The target is the CRISPR-associated endoribonuclease Cas2 from Negativicutes, possibly one domain of it: MRLILMFDLPTNTSTDKKNYNTFKKHIVNLGFCMLQYSIYTRIVKNNDDADKYIHRLKYNIPPKGSIRLLKITEKQYSNMLILQGNITYSEQLLENINQIIDL
The starting binder is a minibinder of 78 residues: DEEIIDILFILLDFLQMFTDFVEKMIDELEEEAEEEDPPDEHHHHHEHIIRFLKIIITILRQLMVLVQEFIEKIKQNQ

Predicted structure:
């Protein structure tokens, strides 16, 4: 199971920028990994594990903008098409490890 | 293979707990530094410790990413 976190937060004022940076720091510290700008993901073991992270996210919600969370299967995530661009650094590192281990 | 995935989730949980602990330490030290308006010797020591802890938490976040990608790869092969 994987959580997909998507947000659109204002950065117009100094306060807005602080709230934006605080939220990003907290989600990264919760183990969310950047997939693309404003799109982050985290693997979770089950629905109980997902609910724990959803609860922790609710403590740090900034006052403005849009924040959405989607739960998907790992099969659905692995079927993602990269229509343009390159894999992330983390994805590249794992590909290199798999070549060494012969996975 | 399911045993390996379970071990990796346990590792991910340990890394998360350690990250949470380091984050709390950084937050507490930054709060203390803000309460001491005039700089002093304790303020300078807190800045060095905070910088070191920020390096540690960055490494922990990268390790959590790698563990998650390893779990993903194993699950895809099942």

The binder lays two helices against the target. In helix 1, Phe9 packs on the target's Ile43, Val44 and Lys45, Gln16 hydrogen-bonds to Arg42 and the backbone of Asn29, and Asp20 and Asp27 form salt bridges with Arg56 and Lys25. In helix 2, Val65 packs on Cys33, Gln68 reaches the backbone of Gly31 and Ile43, and Leu66, Glu69 and Lys73 lie near Leu93 and Leu94. The site is mixed: basic side chains, exposed backbone and greasy patches sit close together.

All structures and changes in binding described here are computed; nothing has been measured. Each design starts from the running best, which is replaced only by a design predicted to bind better.

Design 1 is Phe9 to Val. Phe9, on helix 1, packs its ring on the target's Ile43, Val44 and Lys45. Curator note: with Phe9 to Val in place, the binder plausibly binds the target much worse. The model doesn't settle on a pose, so there are no new contacts to read. Val is much smaller than Phe and probably can't cover the same three residues.

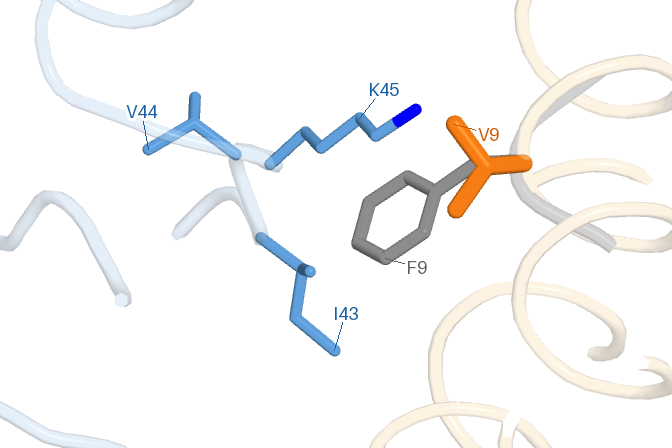
Phe9 to Val, laid onto the earlier design's pose, near target residues Ile43, Val44 and Lys45; old side chain gray, new one orange, target residues blue. Throughout, dashed lines are the polar contacts of just the one model drawn; some don't hold up in repeat predictions, and the text doesn't count them.

Design 2 makes three changes on helix 2: Glu69 to Pro, Glu72 to Lys and Lys73 to Glu. Glu69 packs on the target's Ser90 and Leu94. Glu72 has a salt bridge with Arg2 and packs on Tyr77, but also sits near the like-charged Glu74. Lys73 packs on Leu94 and Asn98. After these changes, the binder is predicted to show a large loss in affinity relative to the running best. No reliable placement comes out of the model. Pro tends to break helices, and Lys72 would face Arg2 with like charge; either could contribute, and the design can't separate them.

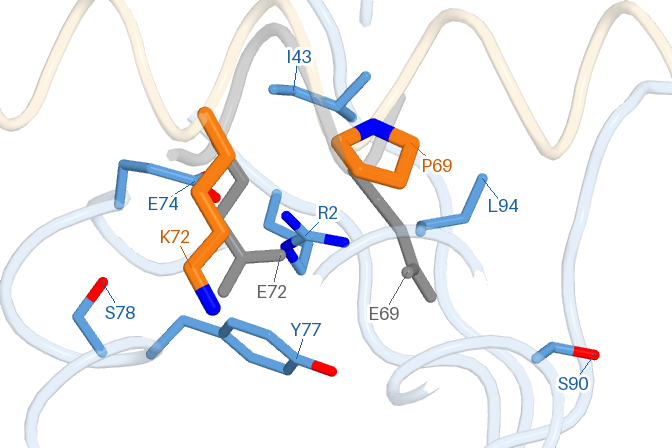
Glu72 to Lys and Glu69 to Pro, with target residues Arg2, Glu74, Tyr77, Ser90 and Leu94.

Design 3 combines Glu23 to Arg, Gln68 to Asn and Glu69 to Arg. Glu23, on helix 1, hydrogen-bonds to and packs on the target's Asn29. Gln68 hydrogen-bonds to the backbone of Gly31 and Ile43 and packs on Arg42 and Ile43, while Glu69 rests on Ser90 and Leu94. The trio is worth a look, because it is predicted to impair binding to the target severely. The interface can't be placed with confidence. Two acids become bases on a site already rich in Arg and Lys, which may be part of the trouble, though the shorter Asn68 is changed at the same time.

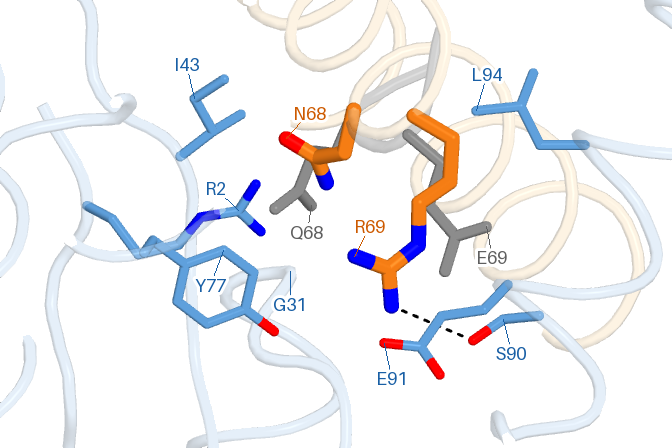
Gln68 to Asn and Glu69 to Arg, with target residues Arg2, Gly31, Ile43, Ser90 and Leu94.

Design 4 is Leu12 to Thr. Leu12, on helix 1, makes only marginal contact with the target's Arg42 and Ile43. Following Leu12 to Thr, this binder is expected to bind the target far more weakly. The pose is lost. Such slight contacts don't explain so large a drop; Thr is smaller and more polar, and Leu12 may matter for packing within the binder itself.

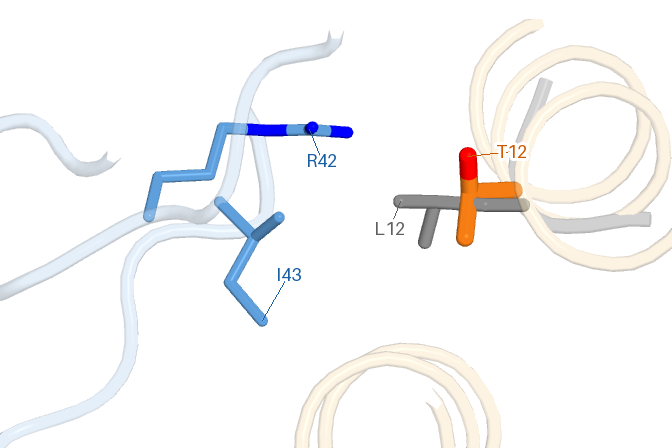
Leu12 to Thr, with target residues Arg42 and Ile43.

Design 5 is Met64 to Phe. Met64, on helix 2, packs on the target's Gly31. Met64 to Phe on the target: probable impairment, and a large one. The model offers no dependable pose. Phe is bulkier and more rigid than Met, and may not fit in the space beside Gly31.

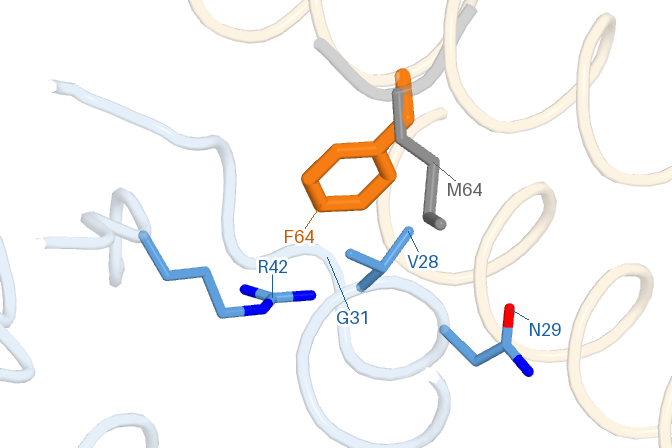
Met64 to Phe, with target residues Val28, Asn29, Gly31 and Arg42.

Design 6 joins Glu23 to Val, Val65 to Tyr and Gln68 to Lys. Glu23 bonds to the target's Asn29, Val65 packs on Cys33, and Gln68 holds the backbone of Gly31 and Ile43. With all three in place, the binder plausibly binds the target much worse. Again no pose can be trusted. Tyr65 is far larger than Val, and Lys68 brings positive charge next to Arg42; the fault could lie with any of the three.

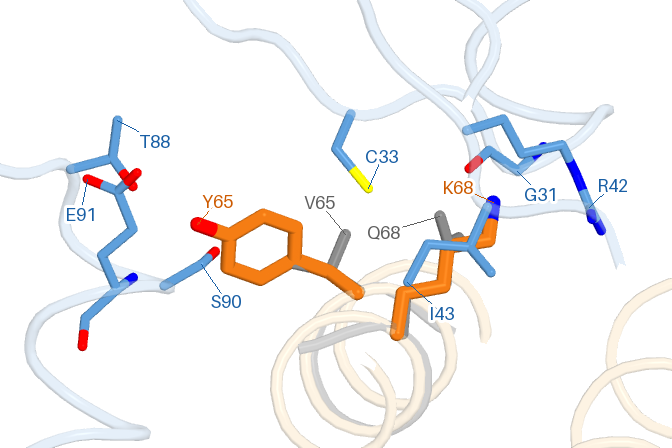
Val65 to Tyr and Gln68 to Lys, laid onto the earlier design's pose, with target residues Gly31, Cys33, Arg42 and Ile43.

Design 7 is Glu72 to Ser. Glu72, on helix 2, has its salt bridge with the target's Arg2 and its packing on Tyr77, with Glu74 close by. After Glu72 to Ser, the binder is predicted to show a gain in affinity over the running best. Ser72 hydrogen-bonds to both Arg2 and Glu74, while neighboring Lys73 loses its packing on Asn98. Taking a negative charge away from Glu74 probably repays the lost salt bridge. This design becomes the running best.

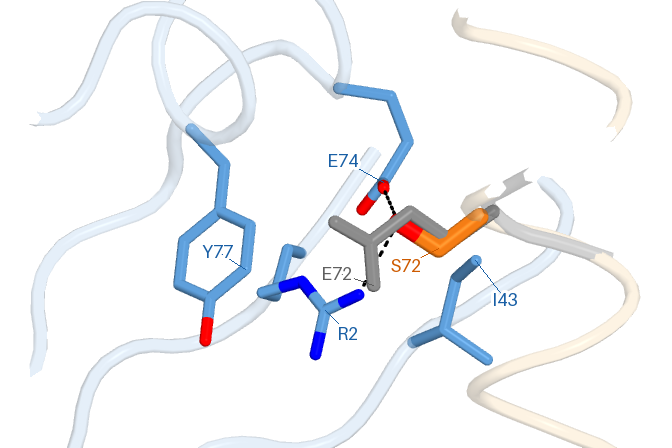
Glu72 to Ser, with target residues Arg2, Ile43, Glu74 and Tyr77.

Design 8 changes three helix 1 residues: Phe9 to Leu, Glu23 to Gln and Asp27 to Ser. Phe9 packs on the target's Ile43, Val44 and Lys45, Glu23 bonds to Asn29, and Asp27 has a salt bridge with Lys25. The set is worth a look, because it is predicted to impair binding to the target. Leu9 keeps only Lys45, Gln23 keeps its hydrogen bond to Asn29, and Ser27 has no lasting contact. The smaller side chain at 9 and the missing charge at 27 are both plausible causes.

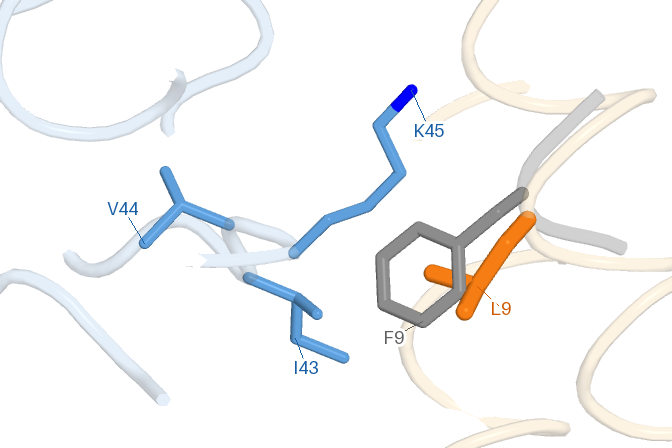
Phe9 to Leu, with target residues Ile43, Val44 and Lys45.

Design 9 is Gln68 to Ser. Gln68 hydrogen-bonds to the backbone of the target's Gly31 and Ile43. Following Gln68 to Ser, this binder is expected to bind the target more weakly. Ser68 only grazes Arg2 and Ile43, and Met64 comes off Gly31. New contacts appear elsewhere, including a salt bridge from Asp6 to Lys45, but they don't seem to compensate. Ser is probably too short to replace the Gln hydrogen bonds.

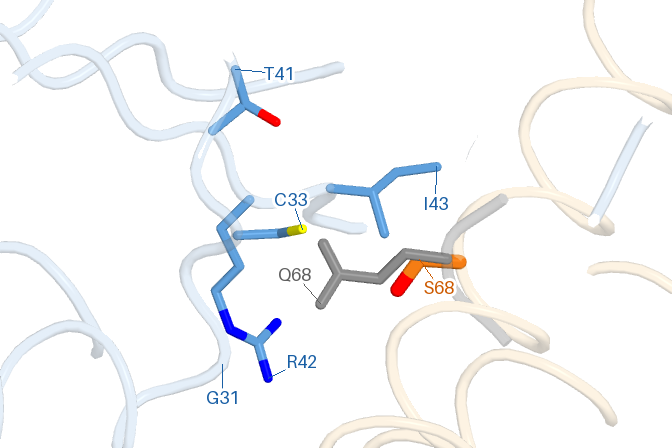
Gln68 to Ser, with target residues Gly31, Cys33, Thr41, Arg42 and Ile43.

Design 10 brings together Phe9 to Met, Met64 to Ala and Gln76 to Phe. Phe9 covers the target's Ile43, Val44 and Lys45, Met64 packs on Gly31, and Gln76 packs on Ser78 near the end of helix 2. These changes on the target: probable impairment, by a wide margin. The model finds no firm pose. Met9 lacks the ring and Ala64 is much smaller than Met, so lost packing is a fair guess, with no way to share out the blame.

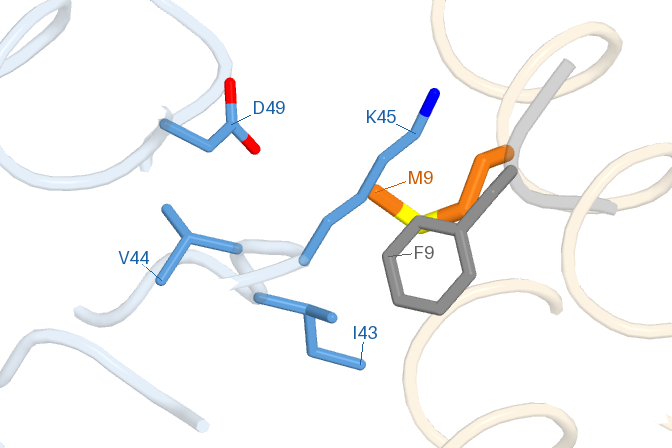
Phe9 to Met, with target residues Ile43, Val44, Lys45 and Asp49.

Design 11 takes Phe9 to Tyr, Gln16 to Tyr and Gln68 to Lys. Phe9 has its packing on the target's Ile43, Val44 and Lys45. Gln16 hydrogen-bonds to Arg42 and the backbone of Asn29 and packs on Leu30 and Tyr53, and Gln68 bonds to the backbone of Gly31 and Ile43. With these in place, the binder plausibly binds the target much worse. No pose holds up. Two amide side chains with several hydrogen bonds are gone at once, which may outweigh keeping an aromatic ring at 9.

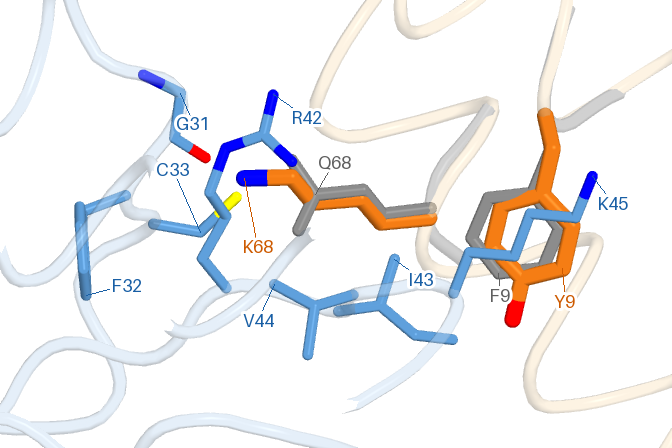
Phe9 to Tyr and Gln68 to Lys, laid onto the earlier design's pose, with target residues Gly31, Arg42, Ile43, Val44 and Lys45.

Design 12 is His42 to Arg. His42, at the start of helix 2, has no lasting contact with the target. After His42 to Arg, the binder is predicted to show parity in affinity with the running best, which stays as it was. Arg42 of the binder doesn't settle on the target either, which fits the flat result.

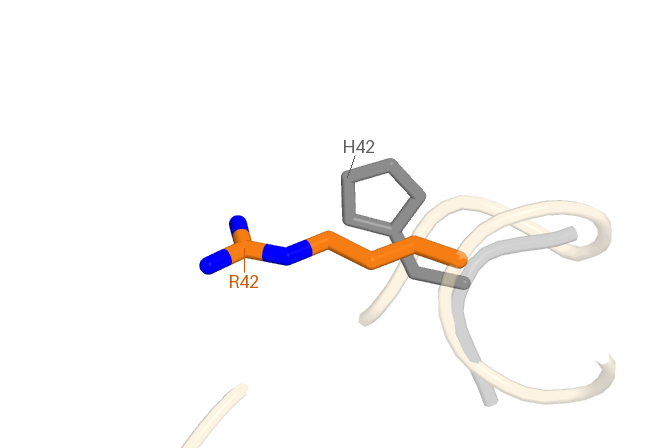
His42 to Arg on the binder, with no target residue close enough to be drawn.

Design 13 combines Ile57 to Val, Phe70 to Met and Ser72 to Glu, all on helix 2. Ile57 lies at the edge of the target's Asn29, Phe70 only brushes Leu94, and Ser72 hydrogen-bonds to Arg2 and Glu74. The set is worth a look, because it is predicted to impair binding to the target. Val57 and Met70 keep the same slight contacts, while Glu72 regains the salt bridge with Arg2 and the packing on Tyr77. Putting the acid back near Glu74 is a likely factor, in line with design 7, but it isn't isolated here.

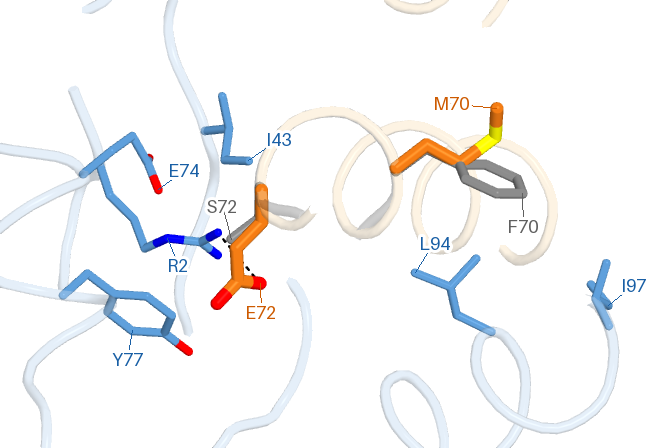
Ser72 to Glu and Phe70 to Met, with target residues Arg2, Glu74, Tyr77 and Leu94.

Design 14 is Ile57 to Val alone. Ile57 has just its slight contact with the target's Asn29. Following Ile57 to Val, this binder is expected to bind the target far more weakly. The pose is no longer reliable. The contacts don't explain this, especially as design 13 carries the same change with a smaller loss.

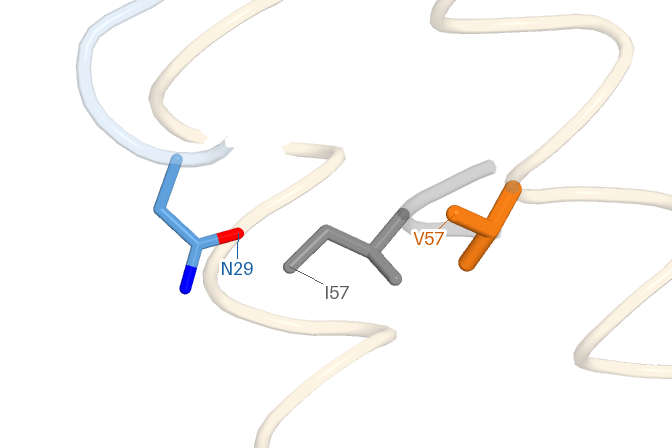
Ile57 to Val, with target residue Asn29.

Design 15 is Asp20 to Trp. Asp20, on helix 1, forms a salt bridge with the target's Arg56. Asp20 to Trp on the target: probable impairment, and a large one. Trp20 packs on Asn29 instead, Gln16 loses Tyr53, and Thr19 loses Asn29. Glu69 gains a salt bridge with Arg2, which doesn't seem to be enough. A neutral, bulky ring can't pair with Arg56, and that is the likeliest cost.

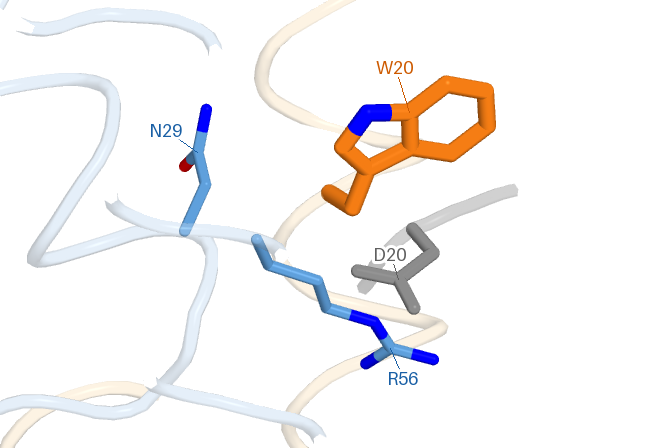
Asp20 to Trp, with target residues Asn29 and Arg56.

Design 16 joins Thr19 to Val, Glu23 to Gln and Asp37 to Lys. Thr19 packs on the target's Asn29, Glu23 bonds to and packs on the same residue, and Asp37, in the loop between the helices, touches nothing on the target. With the three in place, the binder plausibly binds the target better. Val19 still packs on Asn29, Gln23 keeps its hydrogen bond, Lys37 stays clear of the target, and Leu66 gains packing on Ile97. The contacts hardly change, so the source of the gain is unclear. This design becomes the running best.

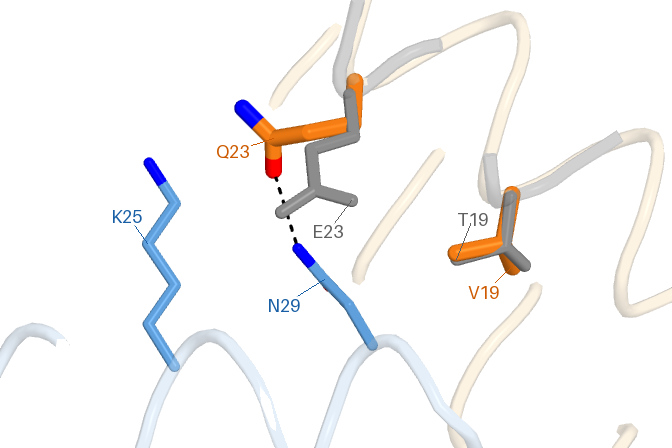
Glu23 to Gln and Thr19 to Val, with target residues Lys25 and Asn29.

Design 17 is Gln62 to Ile. Gln62, on helix 2, has no steady contact with the target. After Gln62 to Ile, the binder is predicted to show a gain in affinity over the running best. Ile62 packs on the target's Ile97 and Ile100, Thr58 reaches Ile101, and Arg61 reaches Ile100. Glu69 moves from Ser90 and Leu94 to Tyr89, and Leu66 gives up Ile97. A greasy side chain facing greasy residues is the probable reason. This design becomes the running best.

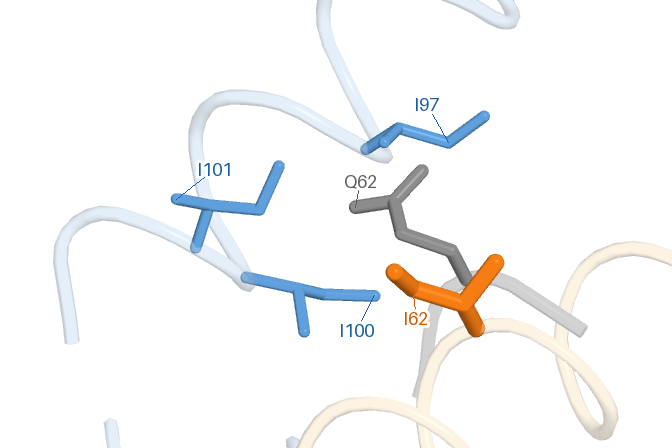
Gln62 to Ile, with target residues Ile97, Ile100 and Ile101.

Design 17 is the best overall, and its predicted gain over the starting binder is large. It carries Thr19 to Val, Glu23 to Gln, Asp37 to Lys, Gln62 to Ile and Glu72 to Ser: DEEIIDILFILLDFLQMFVDFVQKMIDELEEEAEEEKPPDEHHHHHEHIIRFLKIIITILRILMVLVQEFISKIKQNQ

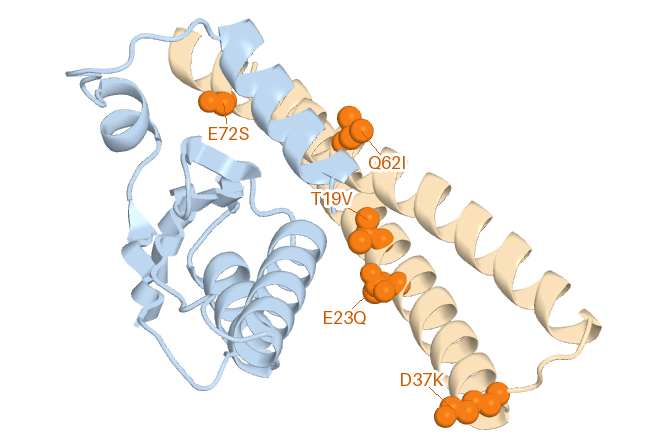
The whole final complex, target pale blue and binder pale orange, with the side chains that differ from the start as orange spheres.

For this target, the predictions favor a large aromatic at 9, over Ile43, Val44 and Lys45. Val fails there alone; Leu, Met and Tyr fail only in company, so the case against them is weaker. Position 68 wants Gln, long enough to reach the backbone of Gly31 and Ile43: Ser is worse alone, and Asn and Lys sit in designs that lose heavily. Position 20 wants an acid for Arg56. Position 62 wants a greasy side chain against Ile97 and Ile100, and 72 favors small, polar Ser near Arg2 and Glu74 over Glu. Gln at 23 keeps the bond to Asn29, but it appears in one better and one worse design, so its own effect stays open, as does that of Val19.

What to avoid is extra bulk at 64 beside Gly31, and trimming Leu12 or Ile57, which look costly for reasons the contacts don't show. Added positive charge at 23, 68, 69 or 72, close to the target's own basic residues, appears only in designs that lose, always alongside other changes, so it is a caution more than a rule.